Scientist: A tyrosine on one of the target's helices, right after a lysine, stands out at this site. The target is a KTSC domain-containing protein from Chitinophagaceae, possibly just one domain of it, and the binder is an antibody Fv.

Target sequence: MPSTVIEYISYDAATQVLKVHFLSGAVYAYNDVPENIYEAFKKYKSKGTFLNKYIKDKYDFERIN

Starting design: VH: EVQLQQSGTVLARPGTSVKMSCKASGYTFTKYNMHWVKQRPGQGLEWIGSINPYTGRTNYKQKFKGKAKLTAVTSASTAYMEVNSLTNEDSAVYYCTRSDSRTAFDYWGQGTLVTVSA VL: DIQMTQTTSSLSASLGDRVTIGCRASQDILNYLNWYQQKPDGAVRLLIYYADKLQSGVPSRFSGSGSGTHFSLTISNLEQEDIGTYFCHQNILIPYTFGSGTKLEIK

The predicted pose of the binder on its target:
């Protein structure tokens, strides 16, 4: 579980892959995230809170760098 | 006219496997995830898992990992579920249903009844 | 996993009645709550998505409300065709989960 601040997120609707970019430079790819969950993530005030509540440990993931 | 047509009733013996199908029509098969839902007699609905037909990736409720296997054949617009090592607990109606971008299950198949008995 | 609770397992009501079916989530699911109807023959259809949005082709006598952890489905002017079992469903977190259902009968 990274403790660093999220720099930005990006999403590929065709593959349903959500990428989370941390200020540390770490990038995590979360698989099979529905588009409506990505849209909710974008709008949520605290990105870290949303990640912990709704994404982390719920979707298969890999660190890609 | 979106339709999900499921395969027919299965009578199976304990310890065997069953593979059931869900043929989709009326939409672009690879643009919507397919989900499978179990309902035992007199019981509620239980989500089994999903498949993304575009990528082939699957997600399963933990209790069904290794028990159910989801596949899709895009050229036939058909999703499949195989349930192995059948026991009486697997006797149920199994539904396929698709999810749209709202992630609600907007169209459902008619269900496949599986009865497991000696 | 998120538990979805429908405390009322069955309801008996008269034609023309207004009935309300409740659903509670064990944690905040925002508005990612849907309602389904299962007819006696087993056919299932979506009624309400995103807590309060009416699915196309569903009569306007069905409505949904709530957010967060407390939700309800209201059927106004109950008709004979409304016989069936009603399930709530959360779709914010896998594994997706359903309430245990509320069976509606016409007396």
């Amino acid at each position: 579980m990274p403790s660093t601040v999220i720099e930005y997120i990006s999403y590929d609707a065709a593959t349903q892959v959500l990428k989370v970019h941390f200020l540390s430079g770490a990038v995590y790819a979360y698989n099979d995230v529905p588009e409506n969950i990505y849209e909710a993530f974008k709008k949520y005030k605290s990105k870290g809170t949303f990640l912990n509540k709704y994404i982390k440990d719920k979707y298969d993931f890999e660190r890609i760098n | 006219e979106v339709q999900l047509q499921q395969s027919g009733t299965v009578l199976a013996r304990p310890g065997t496997s069953v593979k059931m199908s869900c043929k989709a029509s009326g939409y672009t098969f690879t643009k919507y995830n397919m989900h499978w839902v179990k309902q035992r007699p007199g019981q509620g609905l239980e989500w089994i898992g999903s498949i993304n037909p575009y990528t082939g990736r699957t997600n399963y409720k933990q209790k069904f990992k290794g028990k159910a296997k989801l596949t899709a054949v895009t050229s036939a617009s058909t999703a499949y579920m195989e349930v192995n090592s059948l026991t009486n607990e697997d006797s149920a109606v199994y539904y396929c249903t698709r999810s749209d971008s709202r992630t609600a299950f907007d169209y459902w198949g008619q269900g496949t009844l599986v009865t497991v008995s000696a | 996993d998120i538990q979805m609770t429908q405390t009322t397992s069955s309801l008996s009501a008269s034609l023309g009645d207004r009935v309300t079916i409740g659903c509670r989530a064990s944690q905040d699911i925002l508005n990612y709550l849907n309602w389904y109807q299962q007819k006696p023959d087993g056919a299932v259809r979506l009624l309400i998505y995103y807590a309060d949005k009416l699915q196309s082709g569903v009569p306007s006598r069905f409505s949904g409300s709530g957010s967060g952890t407390h939700f309800s489905l209201t059927i106004s002017n109950l008709e004979q065709e409304d016989i069936g079992t009603y399930f709530c469903h959360q779709n914010i977190l896998i594994p997706y989960t359903f309430g245990s259902g509320t069976k509606l009968e016409i007396k």

How do they meet?

Colleague: All the structures and binding changes here are computed, not measured. I'll call the heavy chain HC and the light chain LC, numbering each sequentially. That tyrosine is target Tyr54, and LC Asp28, Ile92 and Leu93 gather around it. LC Tyr32 lies against the target helix carrying Asn36. HC Asn33 and Asn52 hydrogen-bond to target Gln16, while HC Arg57 forms salt bridges with target Asp32 and Asp60.

Scientist: Is the HC S101Q/LC L93Q candidate predicted to bind worse than the starting design?

Colleague: No, they're comparable, so the starting design stays. HC Ser101, in CDR-H3, only grazes target Asn36, and LC Leu93, in CDR-L3, rests against target Tyr54 and Lys58. With both glutamines present, the model cannot place the antibody reliably, so contacts can't explain the tie.

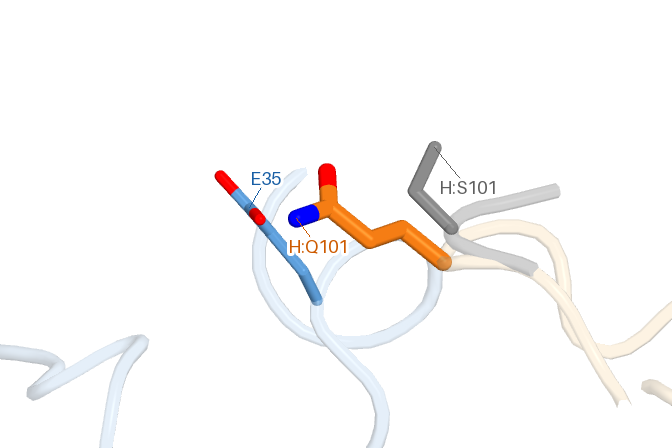
HC S101Q near target Glu35, with the old side chain gray, the new one orange and target residues blue. These views use one predicted model apiece and draw its polar contacts as dashes; the text goes by what most predictions agree on, which may be fewer bonds.

Scientist: What does LC Y32F do to predicted affinity?

Colleague: It raises it, making this the best design so far. In CDR-L1, the tyrosine hydrogen-bonds to the backbone of target Asn36 and lies against Asn36 and Ala40. Phenylalanine gives up the bond, keeps the packing and also reaches target Ile37. Elsewhere, the HC Arg102 backbone bonds to target Asn36 and LC Leu30 meets target Tyr54, while HC Thr55 and LC Ile94 lose contact. I infer that this partly nonpolar helix face suits a side chain without the hydroxyl.

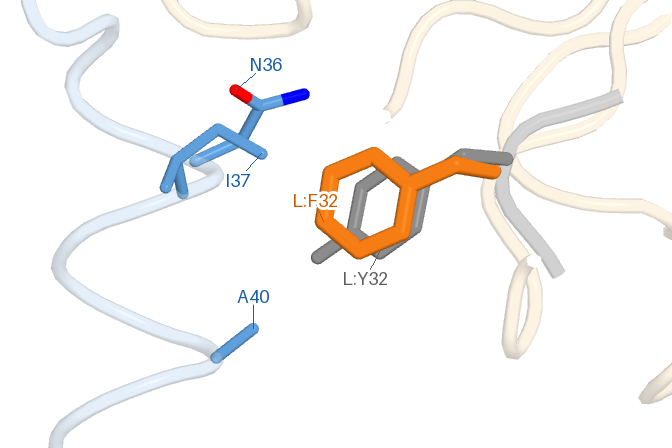
LC Y32F beside target Asn36, Ile37 and Ala40.

Scientist: How is modelled binding affected by HC N52D?

Colleague: It isn't, really, and we keep the asparagine. HC Asn52, in CDR-H2, hydrogen-bonds to target Gln16, whereas aspartate finds no lasting partner. That bond seems to contribute little in this design.

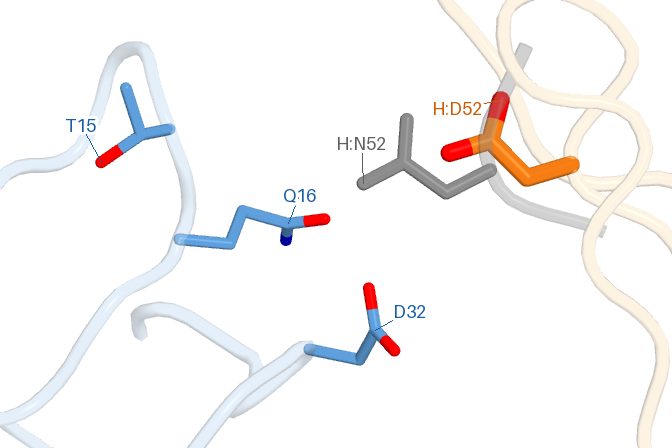
HC N52D with target Thr15, Gln16 and Asp32.

Scientist: Up, down or flat: predicted binding after HC N52M?

Colleague: Flat, so Asn52 stays. Methionine replaces the hydrogen bond with packing against target Thr15 and Gln16, and HC Asn59 comes to rest on target Asp32. An amide, an acid and a nonpolar chain all fare alike, suggesting some tolerance here.

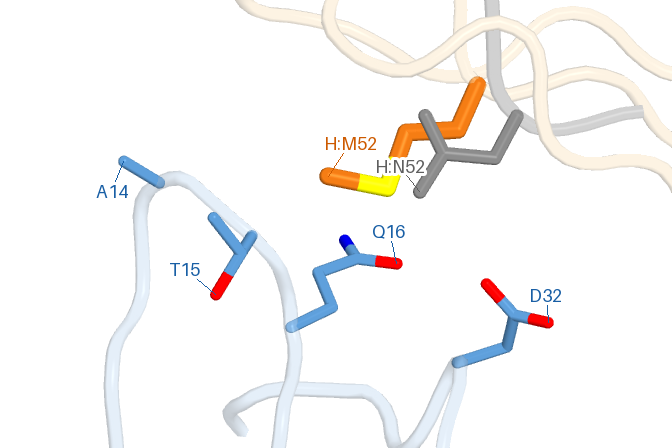
HC N52M with target Ala14, Thr15, Gln16 and Asp32.

Scientist: Predict the direction in which LC L30E shifts affinity.

Colleague: Upward; affinity likely rises, and the mutation joins LC Phe32 in the best design so far. Leucine at this CDR-L1 position simply leans on target Tyr54, while glutamate hydrogen-bonds to it. A carboxylate is a good acceptor for a tyrosine hydroxyl, which may explain the gain. The LC Asp28 backbone loses its bond to that tyrosine, but HC Asn52 gains one to the target Ala14 backbone, and HC Thr55 and Asn59 settle against target Thr15 and Asp32, respectively.

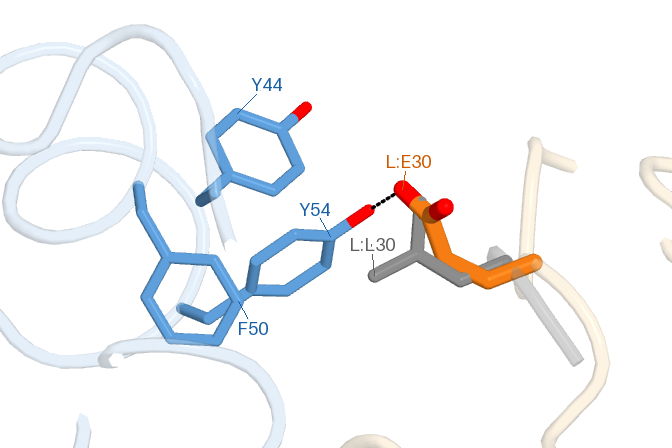
LC L30E among target Tyr44, Phe50 and Tyr54.

Scientist: Is HC N52D/S101P expected to increase affinity?

Colleague: No, a large decrease is expected, and the pair is dropped. Beforehand, HC Asn52 bonds to target Ala14 and Gln16, while HC Ser101 touches target Glu35 and shares a backbone hydrogen bond with Asn36. The candidate has no dependable pose. Proline restricts the backbone and lacks an amide hydrogen, so it could disrupt CDR-H3. But the aspartate was tolerated before Asn52 gained its bond to Ala14, so I can't blame proline alone.

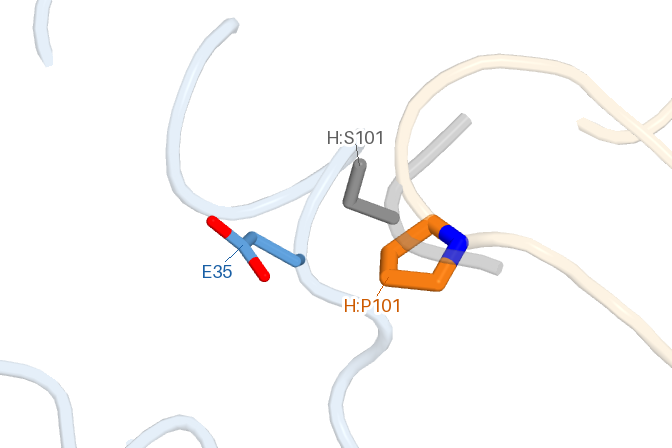
HC S101P near target Glu35, with the candidate laid onto the earlier design's pose.

Scientist: Is HC Y54F/LC F32M predicted to bind worse than the best design so far?

Colleague: No, it's far better, and both mutations carry forward. In CDR-H2, HC Tyr54 touches target Ala14, and phenylalanine covers Thr15 as well. LC Met32 keeps the contact with target Asn36 but gives up Ala40. Meanwhile, LC Asp28 and Glu30 both form salt bridges with target Lys53. Perhaps flexible methionine lets CDR-L1 settle into that pairing, though this candidate alone can't separate the two mutations.

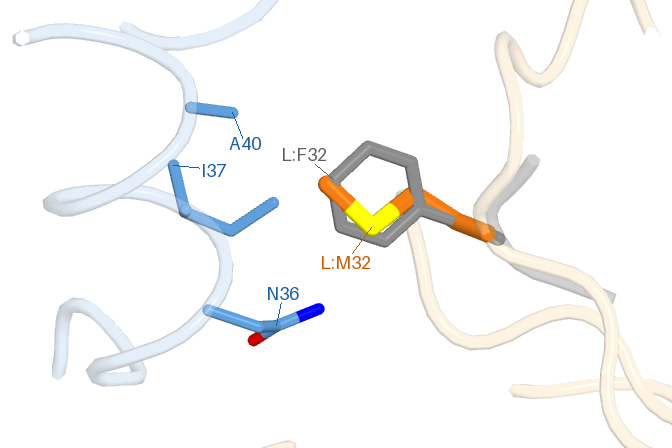
LC F32M beside target Asn36, Ile37 and Ala40.

Scientist: What does HC R102S do to computed affinity?

Colleague: Nothing meaningful, so arginine stays. In this CDR-H3 position, arginine and serine both just brush target Asn36. The long, charged side chain apparently adds little.

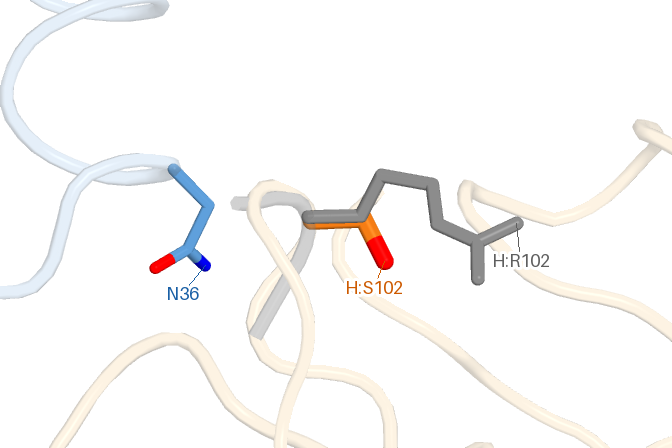
HC R102S near target Asn36.

Scientist: How is predicted binding affected by LC L93Q alone?

Colleague: Negatively, so we keep leucine. It lies against target Tyr54 and Lys58, while glutamine holds only Lys58. LC Glu30 also loses its hydrogen bond to target Tyr44 and its salt bridge to Lys53. Leucine's nonpolar contact with the ring probably steadies that network. The earlier tie involving this mutation came with a second change, before Glu30 was present.

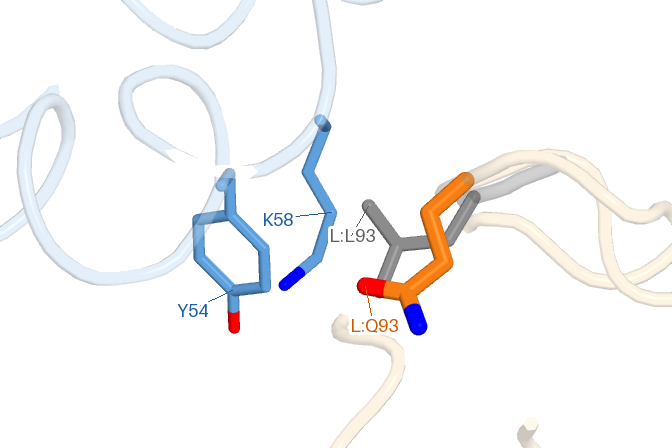
LC L93Q beside target Tyr54 and Lys58.

Scientist: Up, down or flat: modelled binding after HC S99A?

Colleague: Flat, and serine remains. Neither side chain makes sustained contact with the target from this CDR-H3 position. HC Asn59 loses a hydrogen bond to target Asp32, at no evident cost.

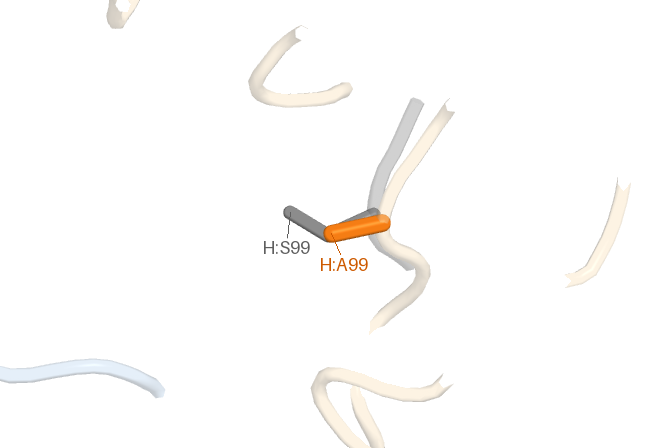
HC S99A, with no target residue close enough to be drawn.

Scientist: Which way does the prediction move for HC N52G/LC M32F?

Colleague: Sharply downward, and neither mutation is kept. Glycine removes the HC Asn52 side chain, which serves target Ala14 and Gln16, while phenylalanine replaces the LC methionine against target Asn36. No reliable pose emerges. Glycine might loosen CDR-H2, and the ring might undo methionine's fit, but their effects can't be told apart.

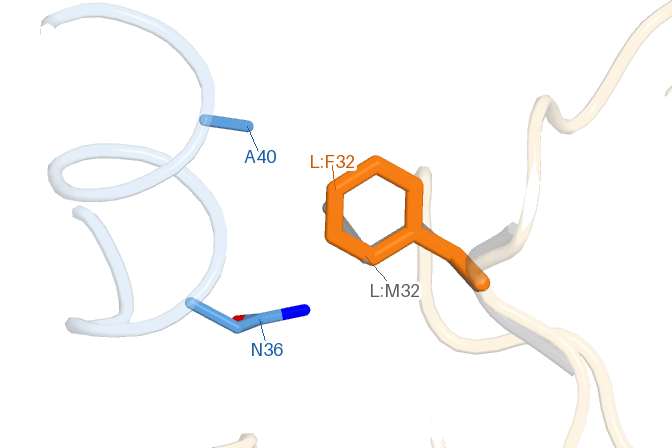
LC M32F near target Asn36 and Ala40, with the candidate laid onto the earlier design's pose.

Scientist: Is HC Y32H expected to increase affinity?

Colleague: No change is expected, so tyrosine stays. This position is in CDR-H1, and neither ring engages the target consistently, which probably explains the indifference.

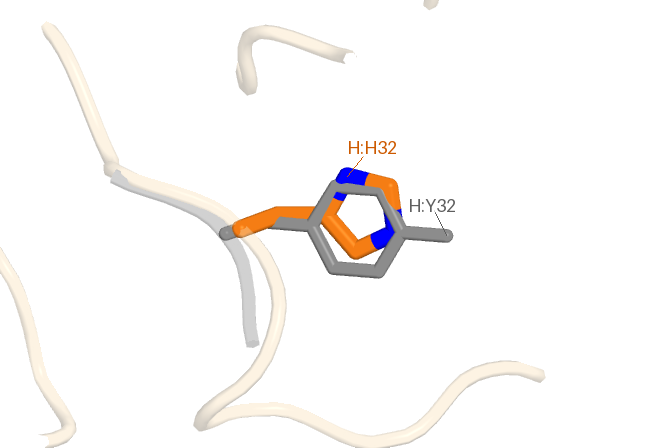
HC Y32H, with no target residue near enough to show.

Scientist: Is LC E30A predicted to bind worse than the best design so far?

Colleague: Yes, far worse, so glutamate stays. LC Glu30 hydrogen-bonds to target Tyr44 and Tyr54, lies against Tyr54 and forms a salt bridge with Lys53. Alanine keeps none of this. Since glutamate also beat leucine, the likely requirement is a side chain with both reach and a negatively charged, hydrogen-bonding tip.

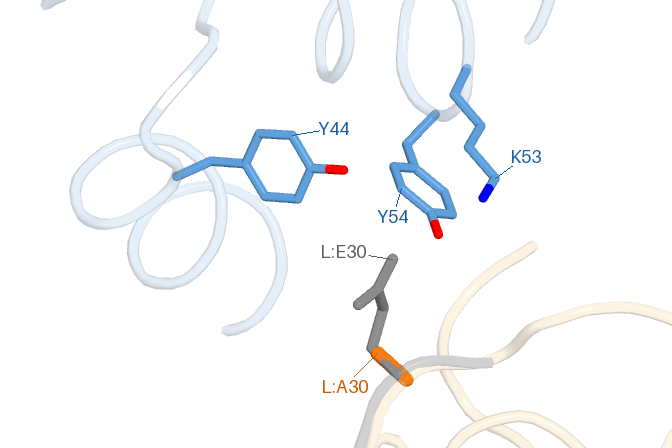
LC E30A with target Tyr44, Lys53 and Tyr54.

Scientist: What does LC I92T do to predicted affinity?

Colleague: It lowers it greatly, and we keep isoleucine. In CDR-L3, Ile92 sits against target Tyr54, but the smaller, more polar threonine only skims target Ile37 and Tyr59. LC Met32 gains contact with target Ile37, yet LC Glu30 loses its salt bridge to target Lys53. As at LC position 93, losing nonpolar contact with target Tyr54 seems to unsettle the neighbouring charge pair.

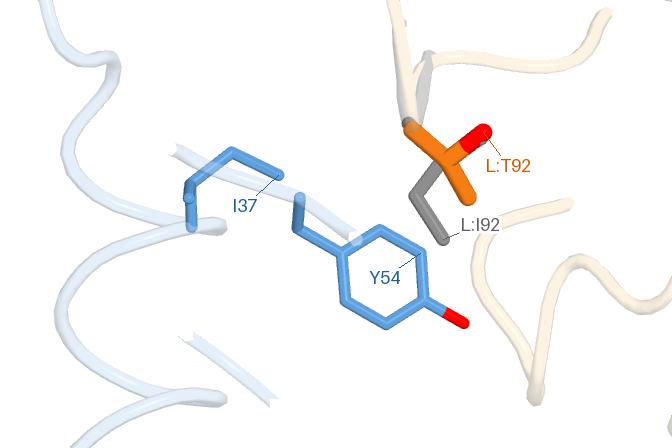
LC I92T beside target Ile37 and Tyr54.

Scientist: How is computed binding affected by HC F54Y?

Colleague: Hardly at all, so phenylalanine stays. Both rings cover target Ala14 and Thr15, and the hydroxyl appears unimportant. Because this reverses half of HC Y54F/LC F32M without a real loss, it points to LC Met32 as the main source of that pair's gain.

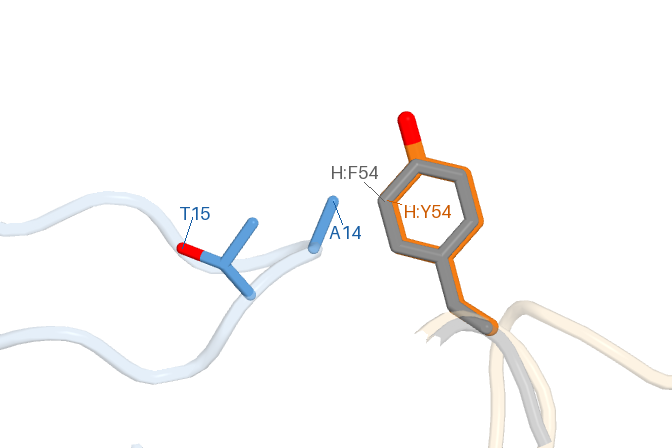
HC F54Y beside target Ala14 and Thr15.

Scientist: Which design comes out best overall?

Colleague: The one carrying HC Y54F/LC L30E/LC Y32M. It is predicted to bind far better than the starting design, with a confidently modelled interface.

Final design: VH: EVQLQQSGTVLARPGTSVKMSCKASGYTFTKYNMHWVKQRPGQGLEWIGSINPFTGRTNYKQKFKGKAKLTAVTSASTAYMEVNSLTNEDSAVYYCTRSDSRTAFDYWGQGTLVTVSA VL: DIQMTQTTSSLSASLGDRVTIGCRASQDIENMLNWYQQKPDGAVRLLIYYADKLQSGVPSRFSGSGSGTHFSLTISNLEQEDIGTYFCHQNILIPYTFGSGTKLEIK

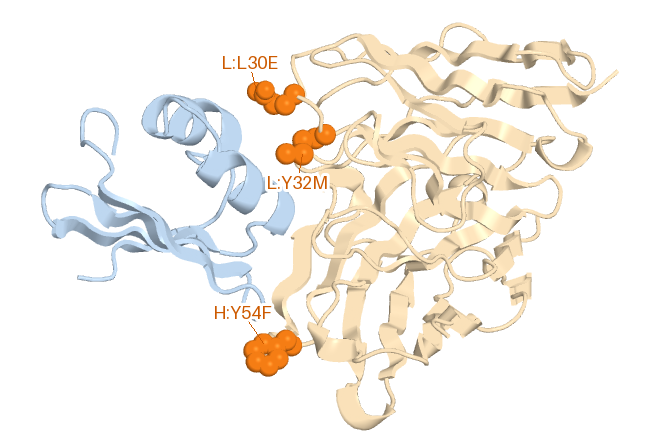
The whole final complex, with the target pale blue, the binder pale orange and side chains that differ from the start as orange spheres.

Scientist: So what does this target want from a binder?

Colleague: Above all, the predictions favor surrounding target Tyr54 with both polar and nonpolar partners. Glutamate at LC 30 links it with target Tyr44 and Lys53, and LC Asp28 shares that lysine. LC Ile92 and Leu93 supply nonpolar contact with the tyrosine. At LC 32, against target Asn36, methionine is favored over phenylalanine, and phenylalanine over tyrosine. HC Ser101, HC Thr103 and LC Asn91 hydrogen-bond to that same asparagine.

On the other side, either phenylalanine or tyrosine at HC 54 covers target Ala14 and Thr15. HC Arg57 pairs with target Asp32 and Asp60, though no candidate tests it. HC 32, 99 and 102 tolerate the substitutions tried, as HC 52 does with aspartate or methionine in an earlier design.

The predictions argue against trimming LC Glu30 to alanine or putting polar residues such as threonine at LC 92 and glutamine at LC 93. They also counsel caution with proline at HC 101 and glycine at HC 52, although each appears only alongside another mutation.